# Substitutions in a minibinder against a Spiroplasma transposase family protein

The binder covers a largely helical surface near the C-terminus of its target, a transposase family protein from an unclassified Spiroplasma. Hydrophobic side chains form the middle of this surface, with lysines and arginines clustered at one end and a short strand alongside.

Target sequence: MKNKILIIDVTEVETERPKYNQKNWFSGKKWMHTVKFQTVINANTNEILNIFSDIGKNHDFKTFKNSKLKFLPETIILADKGYQGLQKIHANTFLPIKISKNNPKTNKTKIFNKIINKTRRKIEHVFAFLKCFKIIGYKFRKARKRIFLRFNLIAGFYNLSLKLKNVMQ

The binder has 84 residues in three helices, with a long, acidic loop after the first.

Starting sequence: SSENEALRRALSLMAKYQAKQGGGGDFNVDFDEDDDEDEEPDPDWQRLLRALEREALEKYEEVKDHPEKREIVELQLEIVRLMQ

Predicted starting complex, target first:
């Protein structure tokens, strides 16, 4: 496949407070302890290509660095603004441009953000599927590894569903 | 231990299928023995598994005459039933 486009994003899952090192588990956006699942999908097929878990305290770009993911130089990465800095490591990285008083609305900027926002919405559907029925919740106080395993299983099931849909094409 | 074992077996089936298809998924089947507890059924997990099984059964009827698609749905059914 020529010119692969990938989407990278995180989803947070609430988890029971760990016995120790609680500061590392606190998410900056939430008052609860969370685990982040960094997920990479193919923008054309929606296939999940990689999942990496990290503590919720880490910012998205920190989680990316912890994952040690590498991409081919020609690969295009679409990411959330929490991944600011990724474009210094991988040049073909595109984030939504922040709308502000000092950021003019050009045709290029408008088209760019429109494409990114529409394309990134695909990973929201993936996350919604993976989070069905709160399968990864507080009641698994010693199940952080099990939450990761369940997440991987559901991701695999989802990929099989995508392959099924694509066989006719 | 029973859920962790079922998870390991299901992930192994997926990895085997993906290897034969040349897929790009990265699914690990590494278990830690210290995570072996809580054999009580999880109602939310079981509800999801039942919903996935229902969906797969419906899809099976649509694709049973298409060998490649049928194989995929049969794998989905095997996976979800192992977890139940």
């Amino acid at each position: 496949m020529k010119n692969k486009i990938l989407i990278i994003d995180v989803t947070e899952v609430e988890t029971e407070r760990p016995k120790y090192n609680q500061k590392n588990w606190f998410s900056g956006k939430k008052w609860m302890h969370t685990v982040k699942f960094q997920t990479v999908i193919n923008a054309n097929t929606n296939e999940i290509l990689n999942i990496f878990s990290d503590i919720g305290k880490n910012h998205d770009f920190k989680t990316f660095k912890n994952s040690k993911l590498k991409f081919l130089p020609e690969t295009i990465i679409l990411a959330d603004k929490g991944y600011q800095g990724l474009q210094k490591i991988h040049a073909n990285t595109f984030l939504p441009i922040k709308i502000s008083k000092n950021n003019p609305k050009t045709n290029k900027t408008k088209i760019f953000n429109k494409i990114i926002n529409k394309t990134r919405r695909k990973i929201e559907h993936v996350f919604a599927f993976l989070k069905c029925f709160k399968i990864i919740g507080y009641k698994f106080r010693k199940a952080r590894k099990r939450i990761f395993l369940r997440f991987n299983l559901i991701a695999g099931f989802y990929n099989l569903s995508l392959k099924l849909k694509n066989v006719m094409q | 231990s029973s859920e962790n074992e079922a998870l390991r077996r299901a992930l192994s089936l997926m990895a085997k299928y993906q290897a034969k298809q040349g897929g790009g998924g990265d699914f690990n089947v590494d278990f830690d023995e210290d995570d072996d507890e809580d054999e009580e059924p999880d109602p939310d997990w079981q509800r999801l598994l039942r919903a996935l099984e229902r969906e797969a059964l419906e899809k099976y009827e649509e694709v049973k005459d298409h060998p490649e698609k049928r194989e995929i749905v049969e794998l989905q059914l095997e996976i979800v039933r192992l977890m139940q």

All structures and binding effects are computed estimates that would need confirming by experiment. Each trial is compared with the reference, the best design so far, which is initially the starting sequence.

## Trial 1: D44W

D44W places tryptophan in binder helix 2, where aspartate only grazes target I135. According to the prediction, the binder becomes worse at holding the target. The variant has no reliable pose, so poor accommodation of the bulky ring is only a possible cause. D44 stays.

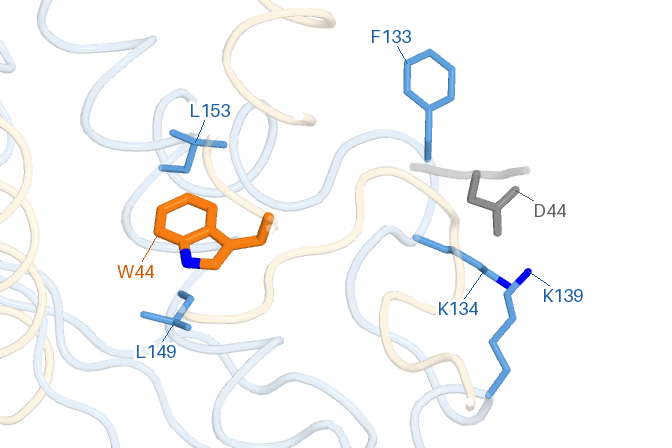
D44W overlaid on the reference pose, with the old side chain gray, the new one orange and target residues, including F133, K134 and K139, blue. The close-ups each come from a single predicted structure, whose polar contacts are dashed; the discussion ignores those that don't recur across predictions.

## Trial 2: M14Q

M14Q replaces a helix 1 methionine that lies against target L153, G156 and F157. Compared with the reference, it is predicted to reduce affinity. The new contacts are uncertain, but a polar amide probably suits this hydrophobic patch poorly. M14 is retained.

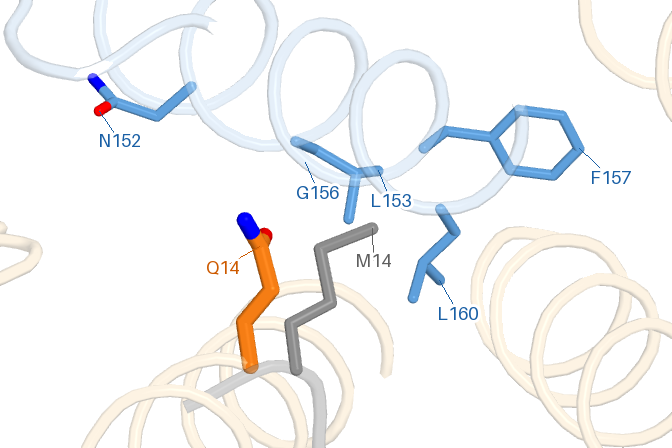
M14Q overlaid on the reference pose, with target L153, G156 and F157.

## Trial 3: A51R

A51R introduces arginine in helix 2, where alanine makes no lasting target contact. The calculations indicate that it strongly favors complex formation, and the variant becomes the reference.

Binder R51 makes no lasting contact either. Elsewhere, binder M14 gains target L160, while binder D35 leaves target K145. These shifts do not readily explain so large an effect; arginine may act indirectly, through the fold or charge balance of this acidic binder.

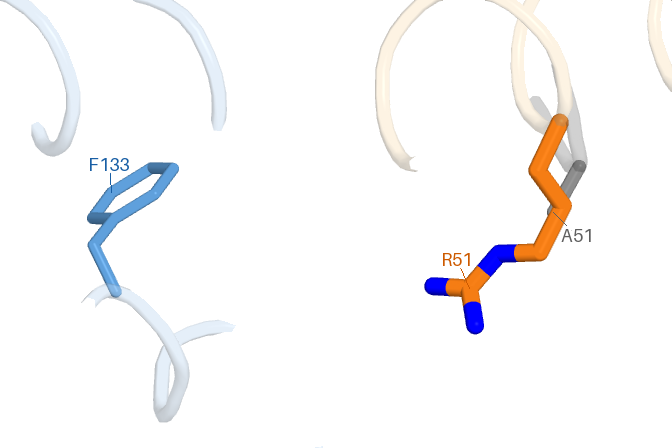
A51R with target F133.

## Trial 4: E68K

E68K reverses the charge of a helix 3 residue resting on target V167. Binding is expected to stay about level with the reference, which keeps E68. Lysine only brushes V167, and binder M14 and V29 lose contact with target L160 and N152, respectively. Charge appears to matter little here.

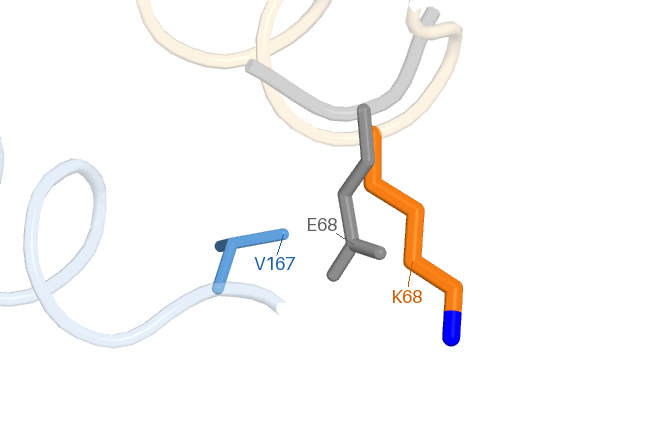
E68K with target V167.

## Trial 5: E40Y

E40Y puts tyrosine in the long loop, replacing a glutamate with no persistent target contact. With this substitution, the target is predicted to find the binder an essentially unchanged partner. Although binder W45 gains target I135, the tyrosine finds no stable site, which may explain the result. It is not carried forward.

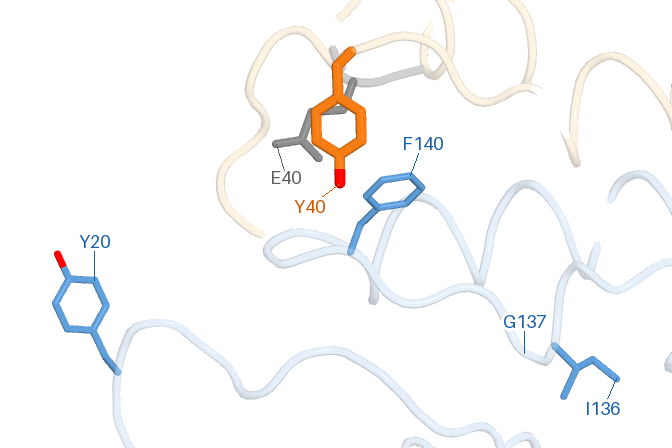
E40Y with target Y20, I136 and F140.

## Trial 6: Q76F

Q76F replaces a helix 3 glutamine that sits against target F157 and L160 and hydrogen-bonds to S161 and the F157 backbone. The modelled binder holds the target far less avidly, so Q76 stays. No dependable pose emerges. Phenylalanine cannot form those hydrogen bonds and may also crowd the site.

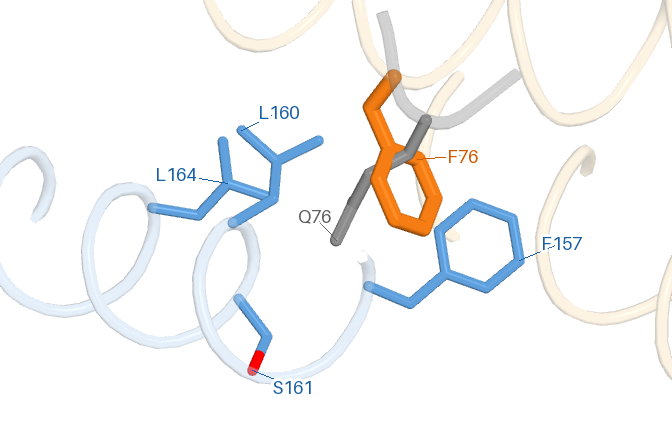
Q76F with target F157, L160, S161 and L164.

## Trial 7: H66N

H66N alters the loop before helix 3, where histidine lightly touches target V167. According to the prediction, the binder is no better or worse at holding the target, and H66 remains. Asparagine makes no steady contact, suggesting that the original one contributes little.

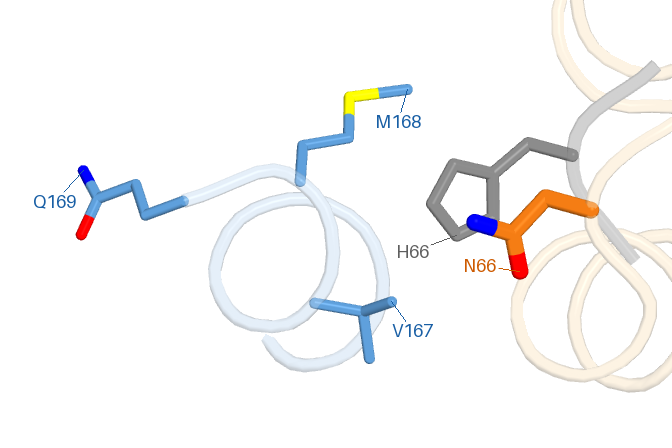
H66N with target V167, M168 and Q169.

## Trial 8: D42W

D42W replaces a loop aspartate that forms a salt bridge with target R150. Relative to the reference, it is predicted to reduce affinity sharply, and D42 is kept. The variant cannot be placed confidently. Loss of the charge pair is a plausible cause, though added bulk could also contribute.

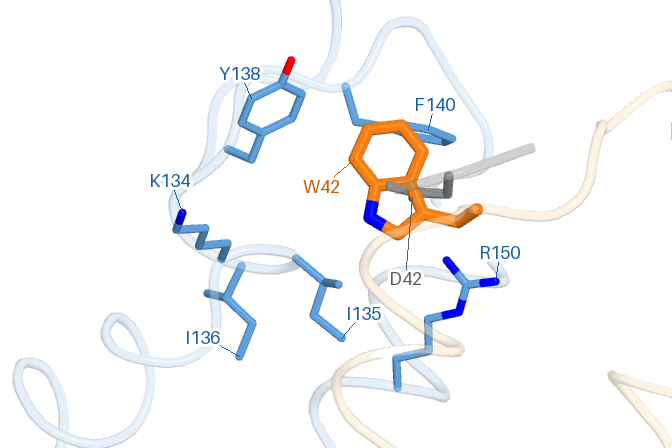
D42W with target I135, F140 and R150.

## Trial 9: E68M

E68M exchanges the helix 3 glutamate beside target V167 for a hydrophobic residue. The calculations indicate a roughly neutral effect on complex formation, leaving the reference unchanged. Methionine only skims V167, while binder E40 gains target K139. As with lysine, the result suggests a tolerant position at the interface edge.

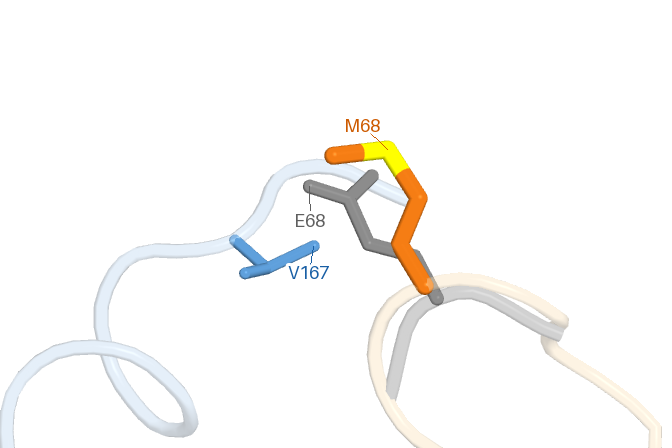
E68M with target V167.

## Trial 10: K69I

K69I replaces a helix 3 lysine lying along target L164, V167 and M168. Binding is expected to fall far below that of the reference, so K69 stays. Without a trustworthy pose, the reason is tentative: the shorter, branched isoleucine may lack the reach and flexibility to cover these residues.

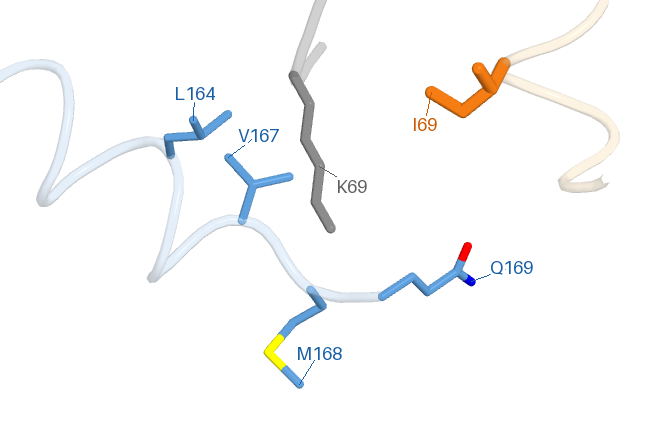
K69I overlaid on the reference pose, with target L164, V167 and M168.

## Trial 11: W45F

W45F shrinks the helix 2 aromatic residue that contacts target R150, L153 and I154. The target is predicted to find this variant a looser partner, and W45 is retained.

Phenylalanine keeps target R150 and gains I135, but loses L153 and I154. Binder D42 and L48 add packing against target R150 and I135, respectively, while binder M14 loses target L160. The larger indole probably spans the hydrophobic surface better.

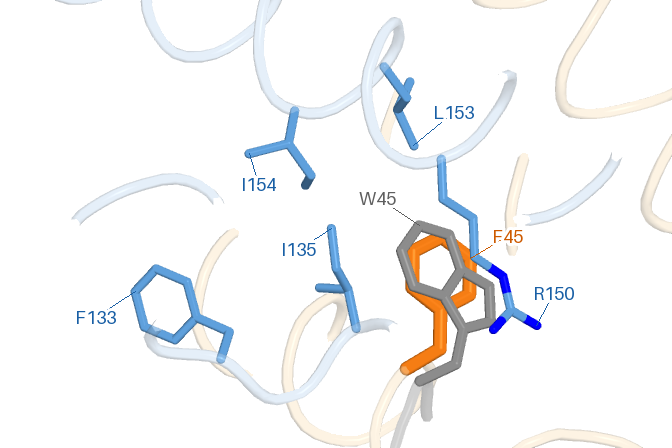
W45F with target I135, R150, L153 and I154.

## Trial 12: Q18S

Q18S shortens a helix 1 residue that hydrogen-bonds to target E47. With serine, the binder is expected to bind less avidly, so Q18 stays.

Serine only grazes target L49 and is probably too short to reach E47. Helix 1 contacts also shift: binder A10 gains target L153, but binder N4, L7 and M14 lose target L149, R150 and L160, respectively.

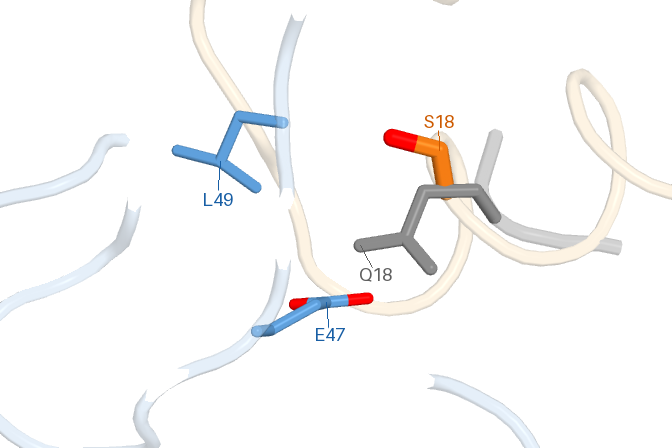
Q18S with target E47 and L49, the earlier binder overlaid on the variant pose.

## Trial 13: G25M

G25M adds a side chain in the long loop, where glycine scarcely meets target I48 and L49. According to the prediction, it makes the binder better at holding the target. It joins A51R in the reference.

Methionine nestles against target I48, L49, I51, N152 and A155, and probably helps by filling space between the strand and the helix. Binder Q21 also gains a hydrogen bond to target K163, while binder Y17 and V29 lose packing against target K163 and N152, respectively.

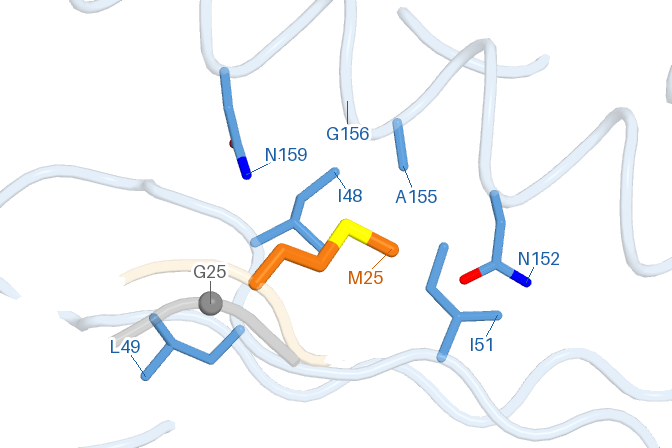
G25M with target I48, L49, I51, N152 and A155.

## Trial 14: D26Q

D26Q neutralizes a loop residue whose backbone hydrogen-bonds to the backbone of target L49. Compared with the reference, it is predicted to preserve affinity, and it is not adopted. The bond persists with glutamine, which likely explains why the side chain matters little.

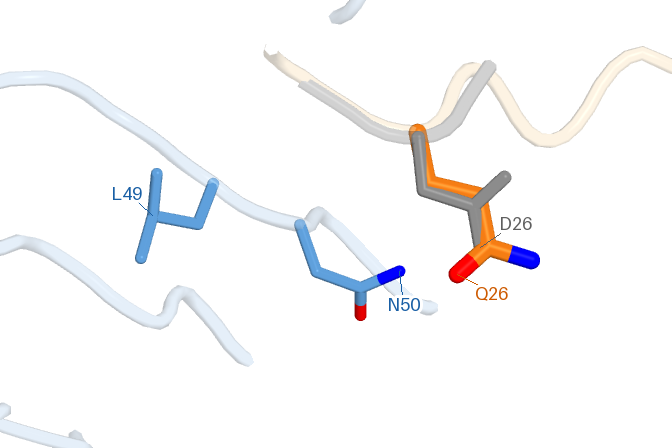
D26Q with target L49 and N50.

## Trial 15: D30E

D30E lengthens an acidic loop residue that has no sustained target contact. The calculations indicate little effect on complex formation, and D30 remains. Glutamate also stays free of the target, consistent with a conservative change, although binder V29 and K69 pick up target L149 and M168, respectively.

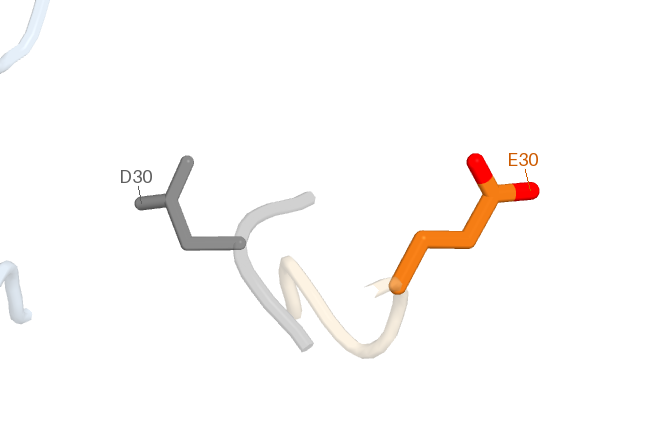
D30E, the earlier binder overlaid on the variant pose, with no target residue near enough to draw.

## Trial 16: L11F

L11F enlarges a helix 1 residue that rests against target N152 and L153. Binding is expected to increase, and the substitution joins G25M/A51R in the reference.

Phenylalanine keeps those contacts and extends to target L149, so broader hydrophobic coverage is a likely reason. Binder V29 gains target F148 and L149, and binder D30 makes a backbone hydrogen bond to target K145. In exchange, binder N4, L7 and F31 lose target L149, R150 and F148, respectively.

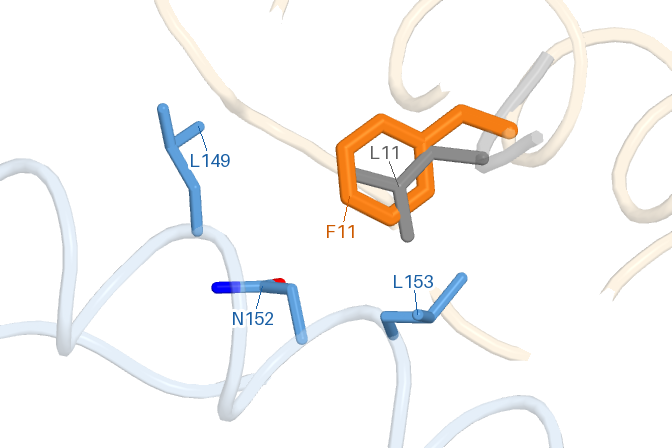
L11F with target L149, N152 and L153.

## Trial 17: M25V

M25V substitutes valine for the loop methionine that contacts target I48, L49, I51, N152 and A155. The target is predicted to find the variant a looser partner, so M25 stays.

Valine reaches only target E47 and L49, and seems too short to bridge strand and helix. The hydrogen bonds from binder Q21 and D26 disappear, as does the contact of binder F11 with target L149. New packing of binder F27 against target A155, and of binder L48 against target I154, apparently does not compensate.

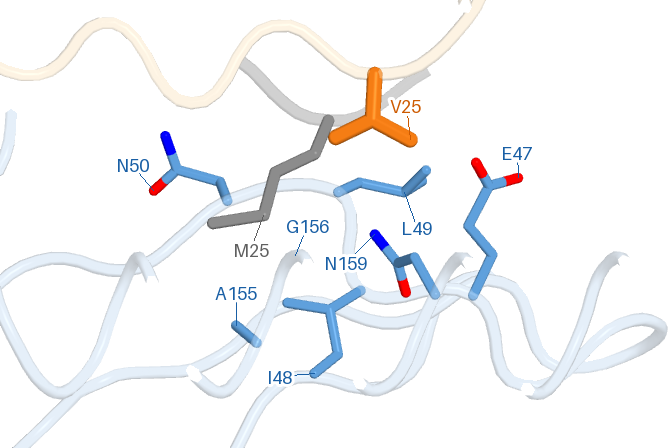
M25V with target E47, I48, L49 and A155.

## Trial 18: D35A

D35A removes a loop carboxylate that forms a salt bridge with target R146. With alanine, the binder is expected to bind much as before, and the reference stands. Alanine contacts target K142, which loses its salt bridge with binder D36, while binder L48 gains target I154. These charge pairs may contribute little, or the new packing may offset their loss.

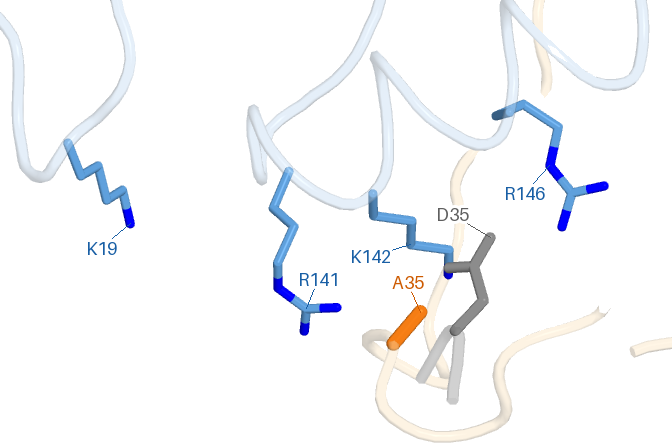
D35A with target R141, K142 and R146.

## The L11F/G25M/A51R design

The best design overall carries L11F/G25M/A51R and is predicted to bind far better than the starting design.

Final sequence: SSENEALRRAFSLMAKYQAKQGGGMDFNVDFDEDDDEDEEPDPDWQRLLRRLEREALEKYEEVKDHPEKREIVELQLEIVRLMQ

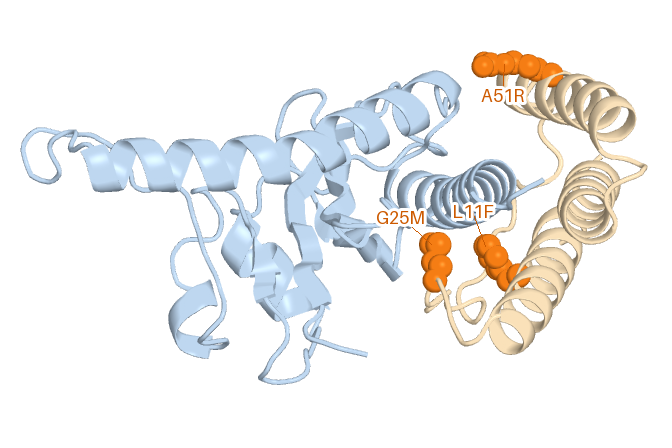
The final complex, with the target pale blue, the binder pale orange and the L11F/G25M/A51R side chains as orange spheres.

## What the predictions favor

The predictions favor large hydrophobic side chains along the target helix from L149 to L160: phenylalanine at binder position 11, methionine at 14 and tryptophan at 45. Position 25 suits a long, flexible hydrophobic residue, with methionine linking target L49 and I51 to A155. Arginine is strongly favored over alanine at binder position 51, for reasons the contacts leave open.

Around this core, the predictions favor keeping binder Q76 and Q18 for hydrogen bonds to target S161 and E47, binder D42 opposite target R150, and the long chain of binder K69 across target L164 and V167. They disfavor bulky aromatic replacements at binder positions 42, 44 and 76, a polar amide at 14, and shorter side chains at 18, 25, 45 and 69. The substitutions tried at binder positions 26, 30, 35, 40, 66 and 68 leave predicted binding about the same.